The binder studied here, a nanobody, covers a surface made of short strands, the loops beside them and flanking helices. Its target is a SIP domain-containing protein from Cytophagales, possibly just one domain of it.

Target sequence: MPGVPKRLGDTMDDLLGRSLYRTESKYHFFFGDETSLRLFSSLTHKIHANNQEYFGVLELREACTELPEQAGLMLDVVPRSDIPAGHAIHYVETLHERVWHVWHTAAFYLTGNAHSIKAFRKAILERGVDARNIIVQPYRAEGL

Starting nanobody: EVQLVESGGGLVQAGGSLRLSCVASGITLSAFLMAWYRQPPGNERDWVATIGIYYIAYADSVKGRFTVSRDNAKNTLYLQMNSLEPEDTATYYCWDKAFGIWGQGTLVTVSS

In silico complex, binder last:
């Protein structure tokens, strides 16, 4: 829309990012899909500003594999599978044990499809992630 | 201790080619998101290319000339650099996102 004011520092994704961000965590782990990119961009700005680290994996359709780079996100990408979060769970299970030893202590941001979030959450809990470190934000079919 | 060691830098004429290697040690490889950066003399470190499991991306300035690849069996990341220009002169660093570590760098000098 022509004439819409520039952002006044508040977008829906920016508001959610402020609400969800765990300021005290050194490490931030992202799980999501194509719908997560704006939220993750908001979080990474805060993470970078506080000299913290982020890591993670996105389940994307083949046509969307370049979207994380276009959003300034350094996240790994795996293809969507018929099993909710199946490829992302496999990704986490194949991380080197020294990597996981650090990253299982992270704040985990589980976003996007609700079924995938539920499956991924179960998997990381089984691998020693503390439930208090898990932040869940399902995709909102938002036009309202 | 996890370490990244770059090699393959040197002096090359404009239009020439070099292949850089980055050997990871101290880990048994799993798929990691890794990247190449470069620091031109007197300038900030610039992103060059990223490689993950199913994901490769390049900075616009190197697209079509540089190719990143990985040999997980050798714990080695590569950067094939073709059609080199004097503006490609820099110290090249590999970087591992999961560990947040940098190599010590390898100098590439492209003469006109």
């Amino acid at each position: 829309m022509p004439g819409v004011p520039k952002r006044l520092g508040d977008t829906m994704d920016d508001l959610l990012g402020r609400s969800l961000y765990r300021t005290e965590s050194k490490y931030h782990f992202f799980f999501g899909d194509e719908t997560s990119l704006r939220l993750f961009s908001s979080l990474t700005h805060k993470i970078h500003a506080n000299n913290q680290e982020y890591f993670g994996v996105l389940e994307l359709r083949e046509a969307c594999t370049e979207l994380p780079e276009q959003a300034g996100l350094m996240l790994d990408v795996v293809p969507r599978s018929d099993i909710p979060a199946g490829h992302a769970i496999h990704y986490v299970e194949t991380l080197h044990e020294r990597v996981w030893h650090v990253w299982h202590t992270a704040a985990f941001y589980l976003t996007g499809n609700a079924h995938s979030i539920k499956a991924f959450r179960k998997a990381i809990l089984e691998r020693g992630v503390d439930a208090r470190n898990i932040i869940v934000q399902p995709y909102r079919a938002e036009g309202l | 201790e996890v370490q990244l060691v770059e090699s393959g830098g040197g002096l090359v004429q404009a239009g020439g080619s070099l292949r850089l290697s980055c050997v990871a040690s101290g880990i048994t490889l799993s798929a990691f998101l890794m990247a190449w950066y470069r620091q031109p003399p007197g300038n900030e470190r610039d992103w060059v290319a990223t490689i993950g499991i199913y994901y490769i991306a390049y900075a616009d300035s190197v697209k079509g000339r540089f190719t990143v690849s990985r040999d997980n069996a050798k714990n080695t990341l590569y950067l094939q650099m073709n059609s080199l220009e004097p503006e490609d002169t820099a110290t090249y660093y590999c970087w591992d996102k999961a560990f947040g570590i940098w190599g010590q760098g390898t100098l590439v000098t492209v003469s006109s």

All structures and effects on binding described here are computed, not measured in a laboratory. Numbering is sequential along each chain and follows no antibody scheme. Every replacement is made in the binder and judged against the incumbent, the best design so far.

## Tyrosine at 97

Lys97 in CDR3 hydrogen-bonds to the backbone of target Tyr54 and lies against that residue, Phe55 and Met74. What does K97Y do? Predicted binding is greatly reduced. No reliable binding mode emerges, perhaps because a rigid ring fits poorly where a flexible chain did.

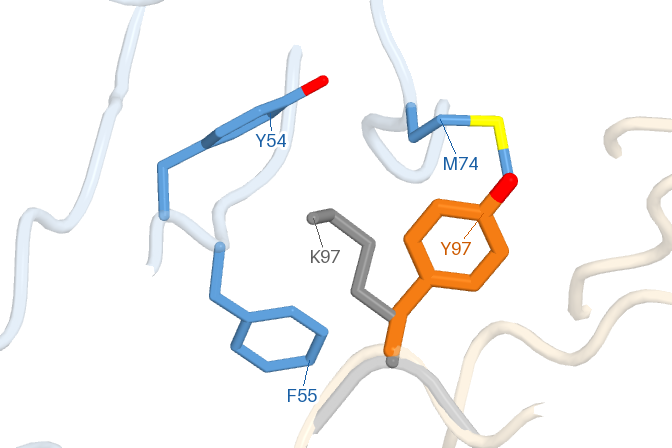
K97Y is overlaid on the earlier pose near target Tyr54, Phe55 and Met74, with the old side chain gray, the new one orange and target residues blue. Here and below, any dashes link polar atoms that lie close in one sampled model; only those that persist from model to model count as bonds in the text.

## Glycine at 97

What if K97G removes that side chain altogether? The calculation strongly disfavors it. Placement is again uncertain, suggesting that lysine's contacts help anchor the loop.

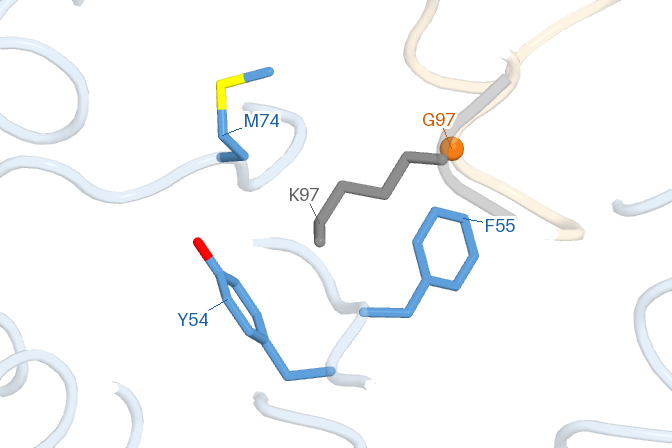
K97G is overlaid on the earlier pose near target Tyr54, Phe55 and Met74.

## Proline at 98

Ala98 in CDR3 touches target Phe55 and Val99, and its backbone hydrogen-bonds to Trp103. How does A98P fare? It is predicted to be beneficial and joins the incumbent. Proline keeps these contacts and may stiffen the loop in a useful shape, while binder Leu33 gains target Phe55.

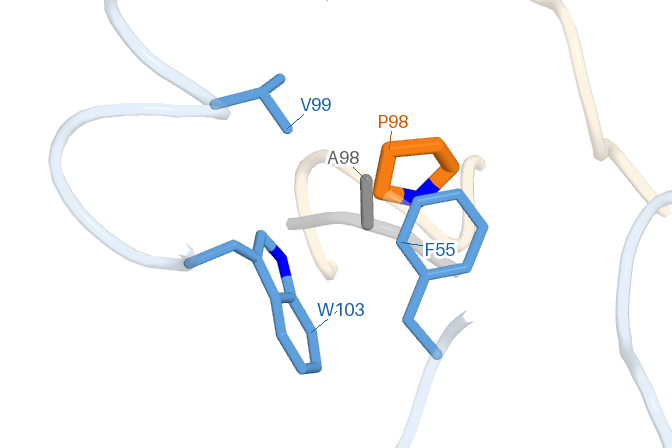
A98P is shown with target Phe55, Val99 and Trp103.

## Leucine and arginine in CDR2

Binder Ile53 touches target Asp76 and Tyr91, while binder Tyr54 covers Val78 and Pro79. What follows from I53L+Y54R? This design is expected to be a much weaker binder. Leu53 keeps a backbone hydrogen bond to Asp76 but loses the packing, and Arg54 brings charge against nonpolar Val77, Val78 and Pro79. Either could be responsible.

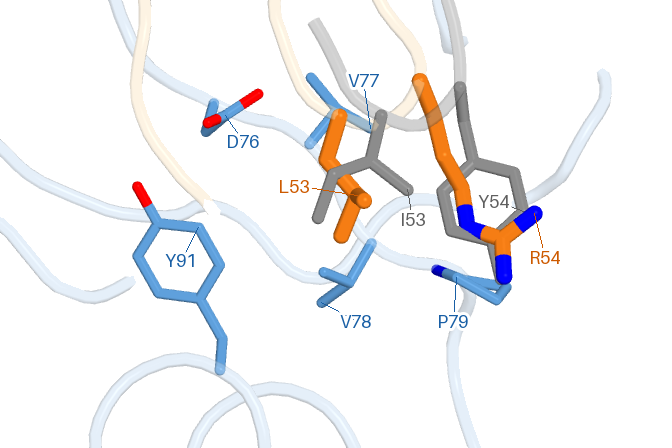
I53L+Y54R is shown with target Asp76, Val77, Val78, Pro79 and Tyr91.

## Tyrosine at 33

Leu33 in CDR1 nestles against target Phe55, Met74, Leu75 and Asp76. How does L33Y compare? Predicted binding falls sharply. The model cannot place the nanobody with confidence; the ring may be too bulky here.

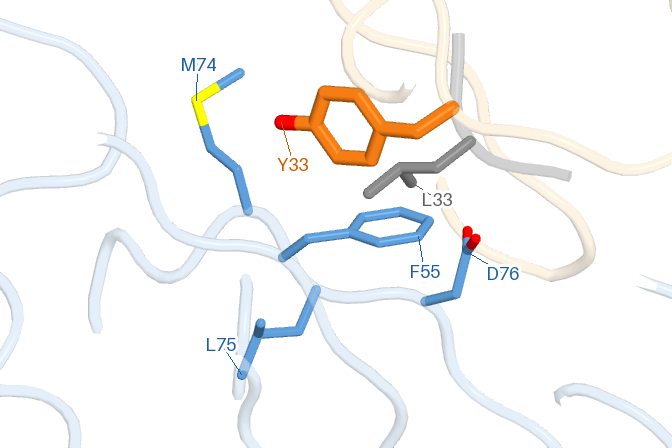
L33Y is shown with target Phe55, Met74, Leu75 and Asp76.

## Glutamate at 33

How does the same site respond to L33E? The replacement is predicted to be highly deleterious. No dependable pose results, plausibly because a carboxylate would sit among hydrophobic groups and beside the acidic target Asp76.

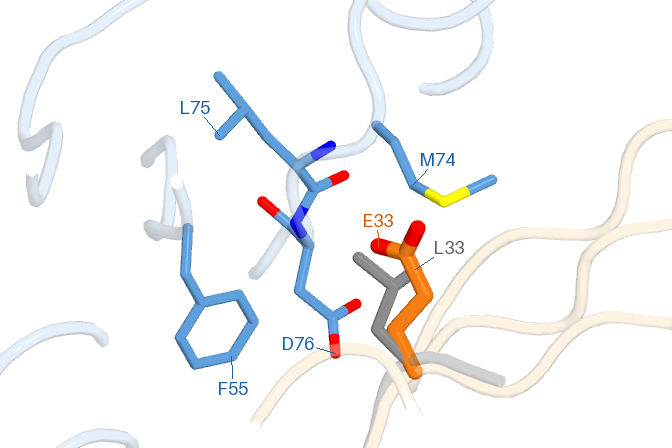
L33E is overlaid on the earlier pose near target Phe55, Met74, Leu75 and Asp76.

## Isoleucine and aspartate in CDR1

Phe32, next to Leu33, rests on target Tyr91 and Leu95. What comes of F32I+L33D? The pair is heavily disfavored by the calculation, with no convincing complex. Aspartate may share glutamate's problem, though its effect cannot be separated from isoleucine's.

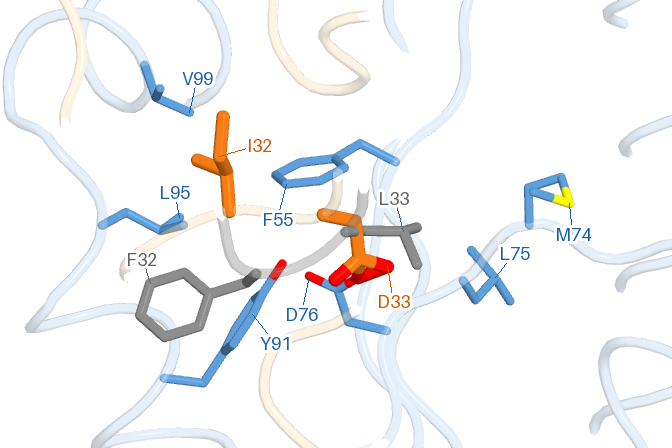
F32I+L33D is shown with target residues including Phe55, Met74, Asp76 and Tyr91.

## Tryptophan at 55

Tyr55 in CDR2 touches target Thr65 and Val77 and hydrogen-bonds to the Leu75 backbone. What is the effect of Y55W? Predicted binding is essentially unchanged, so tyrosine stays. Tryptophan lies against Pro68, Glu69 and Val77, apparently trading one set of contacts for a comparable one.

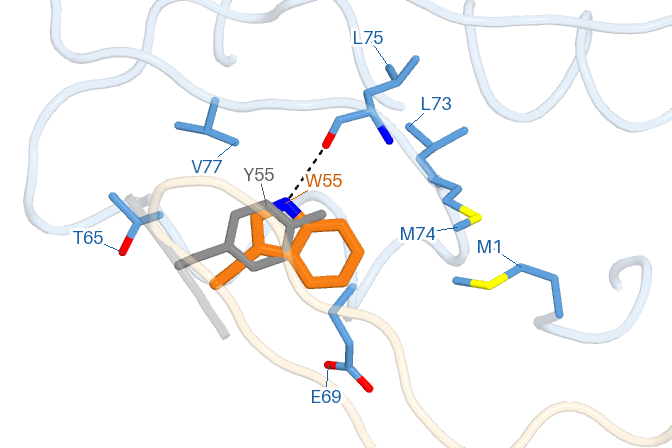
Y55W is shown with target residues including Thr65, Glu69, Leu75 and Val77.

## Leucine at 99

Phe99 in CDR3 meets target His96, Arg98 and Val99. Where does F99L lead? The design is expected to be a stronger binder and becomes the incumbent. Leucine touches only target Val99, and binder Tyr55 shifts its hydrogen bond to the Glu69 backbone. These contacts do not readily explain the gain.

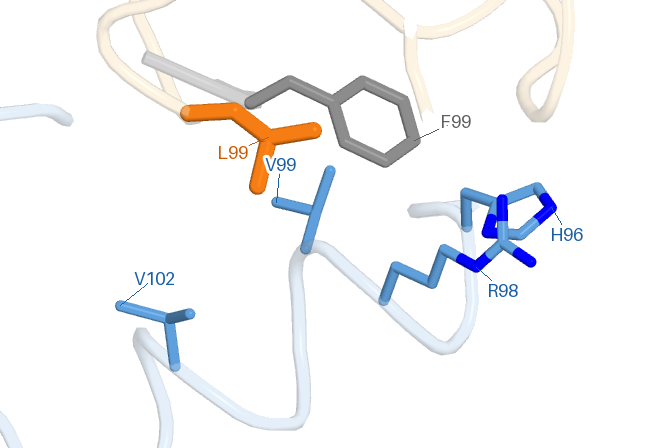
F99L is shown with target His96, Arg98, Val99 and Val102.

## Valine at 53

Ile53 leans on target Tyr91 and hydrogen-bonds to Asp76 through its backbone. Does I53V matter? It is predicted to be neutral and is not kept. Valine preserves both interactions and also packs against Asp76, so isoleucine's extra carbon seems dispensable.

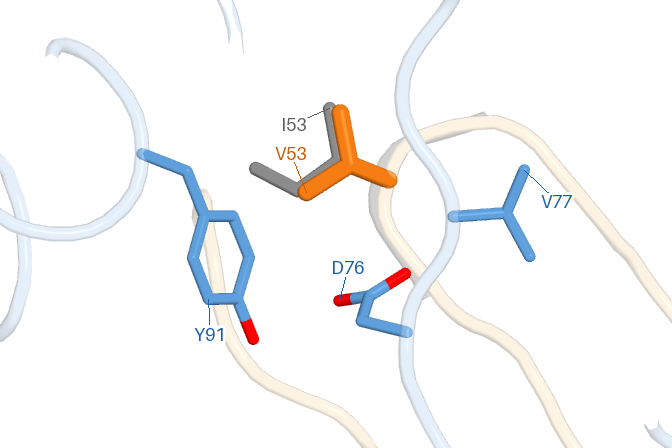
I53V is shown with target Asp76, Val77 and Tyr91.

## Valine and leucine in CDR2

Binder Tyr54, following Ile53, now spans target Val77, Val78 and Pro79. What about I53V+Y54L? Predicted binding is improved, and both replacements carry forward. Leu54 covers the same residues and adds a backbone-to-backbone hydrogen bond with Val77, while Val53 reaches Val78. Since valine alone was neutral, leucine probably drives the gain, perhaps by letting the backbones approach.

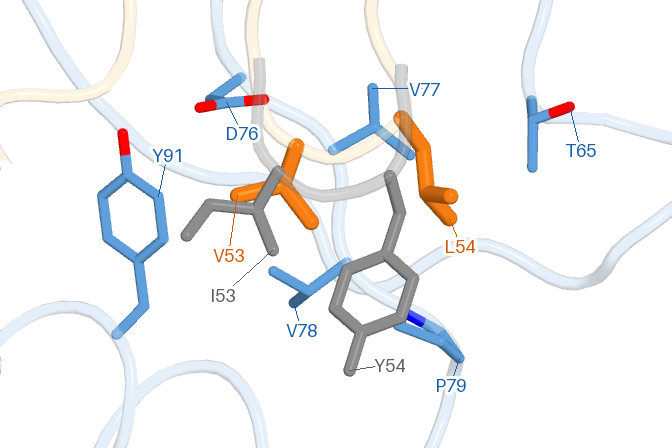
I53V+Y54L is shown with target residues including Asp76, Val77, Val78 and Pro79.

## Leucine at 97

Lys97 still hydrogen-bonds to the backbone of target Tyr54 and touches that residue and Met74. How is K97L received? A much weaker binder is expected. Leucine contacts Phe55 and Met74, but its side chain cannot hydrogen-bond, which probably contributes to the loss.

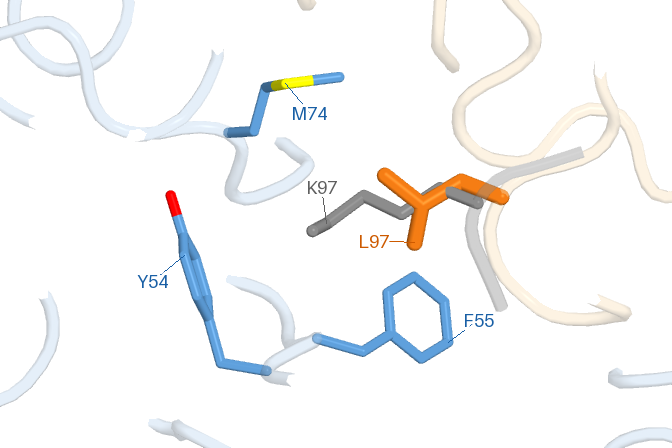
K97L is shown with target Tyr54, Phe55 and Met74.

## Valine at 54

Leu54 pairs its backbone with target Val77 and extends over Val78 and Pro79. What does L54V change? Predicted binding is reduced. Both the backbone bond and the Pro79 contact disappear, suggesting that valine is too short, or branches too close to the backbone.

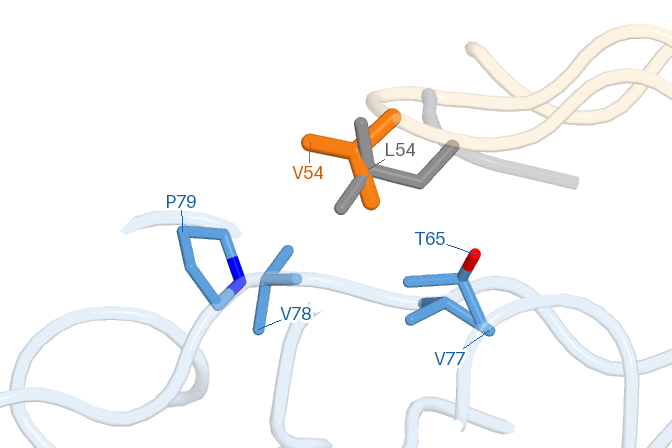
L54V is shown with target Thr65, Val77, Val78 and Pro79.

## Threonine at 32

Phe32 now rests only on target Leu95. What happens with F32T? The calculation favors it, making this design the incumbent. Threonine merely grazes target Phe55, Asp76 and Tyr91, but binder Ala31 gains Thr94 and Leu95, and framework Tyr37 reaches target Pro2. Removing the ring may let its neighbors settle closer.

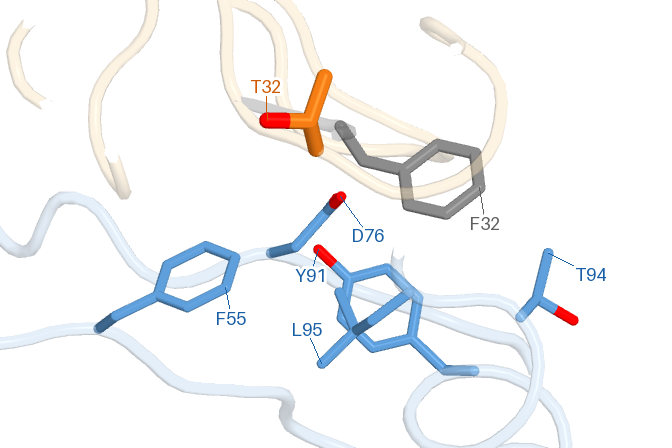
F32T is shown with target Phe55, Asp76, Tyr91, Thr94 and Leu95.

## Lysine and glycine in CDR1

Ser30 has no persistent partner, whereas Leu33 still meets target Phe55, Met74, Leu75 and Asp76. How does S30K+L33G perform? It is predicted to be severely deleterious, and the pose becomes uncertain. Losing leucine's packing is a likely cause, although lysine is not tested alone.

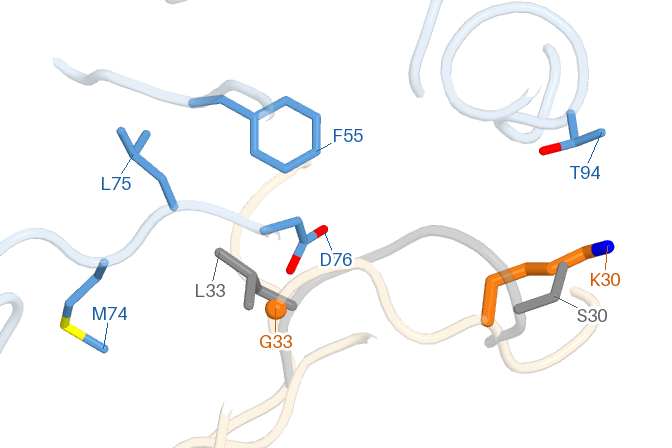
S30K+L33G is shown with target Phe55, Met74, Leu75, Asp76 and Thr94.

## Methionine at 27, lysine at 99

Ile27 in CDR1 touches target His96 and Val99, and binder Leu99 shares the latter. What results from I27M+L99K? Predicted binding drops steeply. Met27 only brushes His96, Lys99 lies against His96 and Val99, and binder Pro98 loses its packing with Trp103. Either replacement might loosen the nonpolar cover over target Val99.

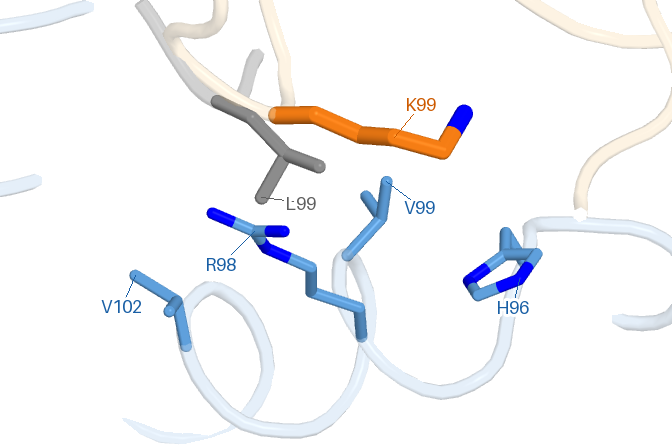
L99K, from I27M+L99K, is shown with target His96, Arg98, Val99 and Val102.

## Tyrosine at 97 in a new setting

Lys97 retains its contacts with target Tyr54 and Met74. How does K97Y behave in the present incumbent? It is disfavored by the calculation, though less severely than before. Tyrosine hydrogen-bonds to the Tyr54 backbone and touches Phe55, yet gives up packing against Tyr54 and Met74. The hydrogen bond alone appears insufficient.

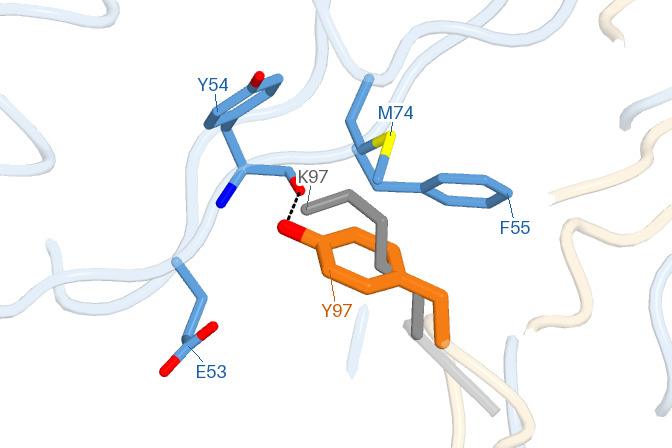
K97Y is shown with target Glu53, Tyr54, Phe55 and Met74.

## Alanine and leucine in CDR2

Binder Tyr55 contacts target Pro68, Glu69, Leu73 and Met74, while Ile56 skims Glu69. What does Y55A+I56L bring? The pair is predicted to be neutral, and the incumbent stands. The backbones of Ala55 and Leu56 hydrogen-bond to target Asp76 and Thr65 respectively, which may offset the missing ring.

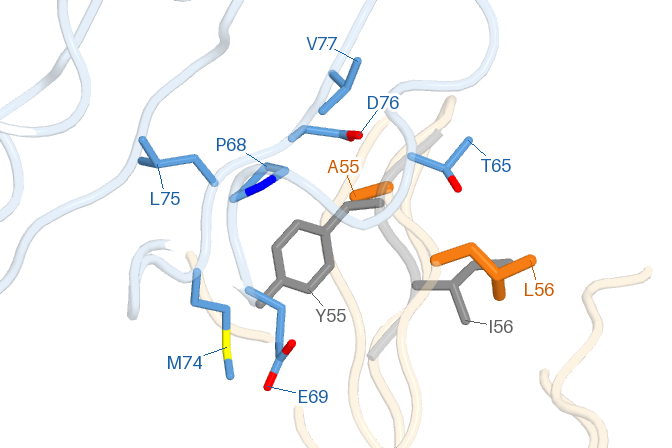
Y55A+I56L is shown with target residues including Thr65, Glu69, Met74 and Asp76.

## What this surface asks of a binder

The best design carries F32T+I53V+Y54L+A98P+F99L. It is expected to be a much stronger binder than the starting nanobody, and its interface is modelled with confidence.

Final nanobody: EVQLVESGGGLVQAGGSLRLSCVASGITLSATLMAWYRQPPGNERDWVATIGVLYIAYADSVKGRFTVSRDNAKNTLYLQMNSLEPEDTATYYCWDKPLGIWGQGTLVTVSS

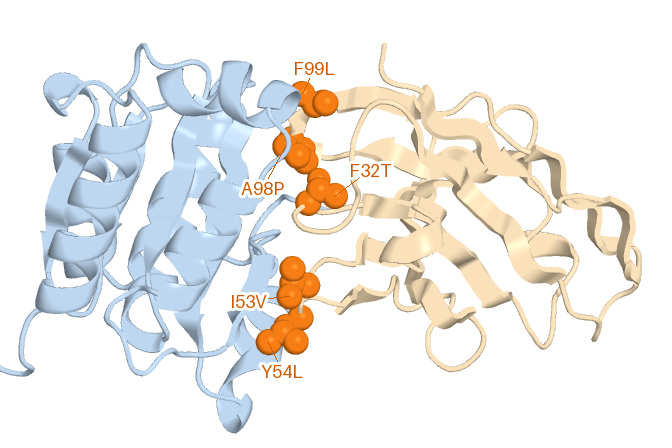
The whole final complex has the target in pale blue, the binder in pale orange and the changed side chains as orange spheres.

The predictions favor two binder anchors around target Met74. One is Leu33, a medium-sized hydrophobic side chain that also meets Phe55, Leu75 and Asp76. The other is Lys97, which combines slender packing with a hydrogen bond to the backbone of target Tyr54.

Along target residues 76 to 79, they favor backbone hydrogen bonds supported by aliphatic side chains: valine or isoleucine at binder position 53, and leucine at 54. Near target Val99 and Trp103, the preference is for Pro98 and Leu99, with Ile27 retained. Small threonine is preferred to phenylalanine at 32, and binder position 55 appears tolerant.

The calculations argue against tyrosine or glutamate at 33, tyrosine, glycine or leucine at 97, and valine at 54. Charges at 54 and 99, and aspartate or glycine at 33, are also suspect, though they appear only in paired replacements.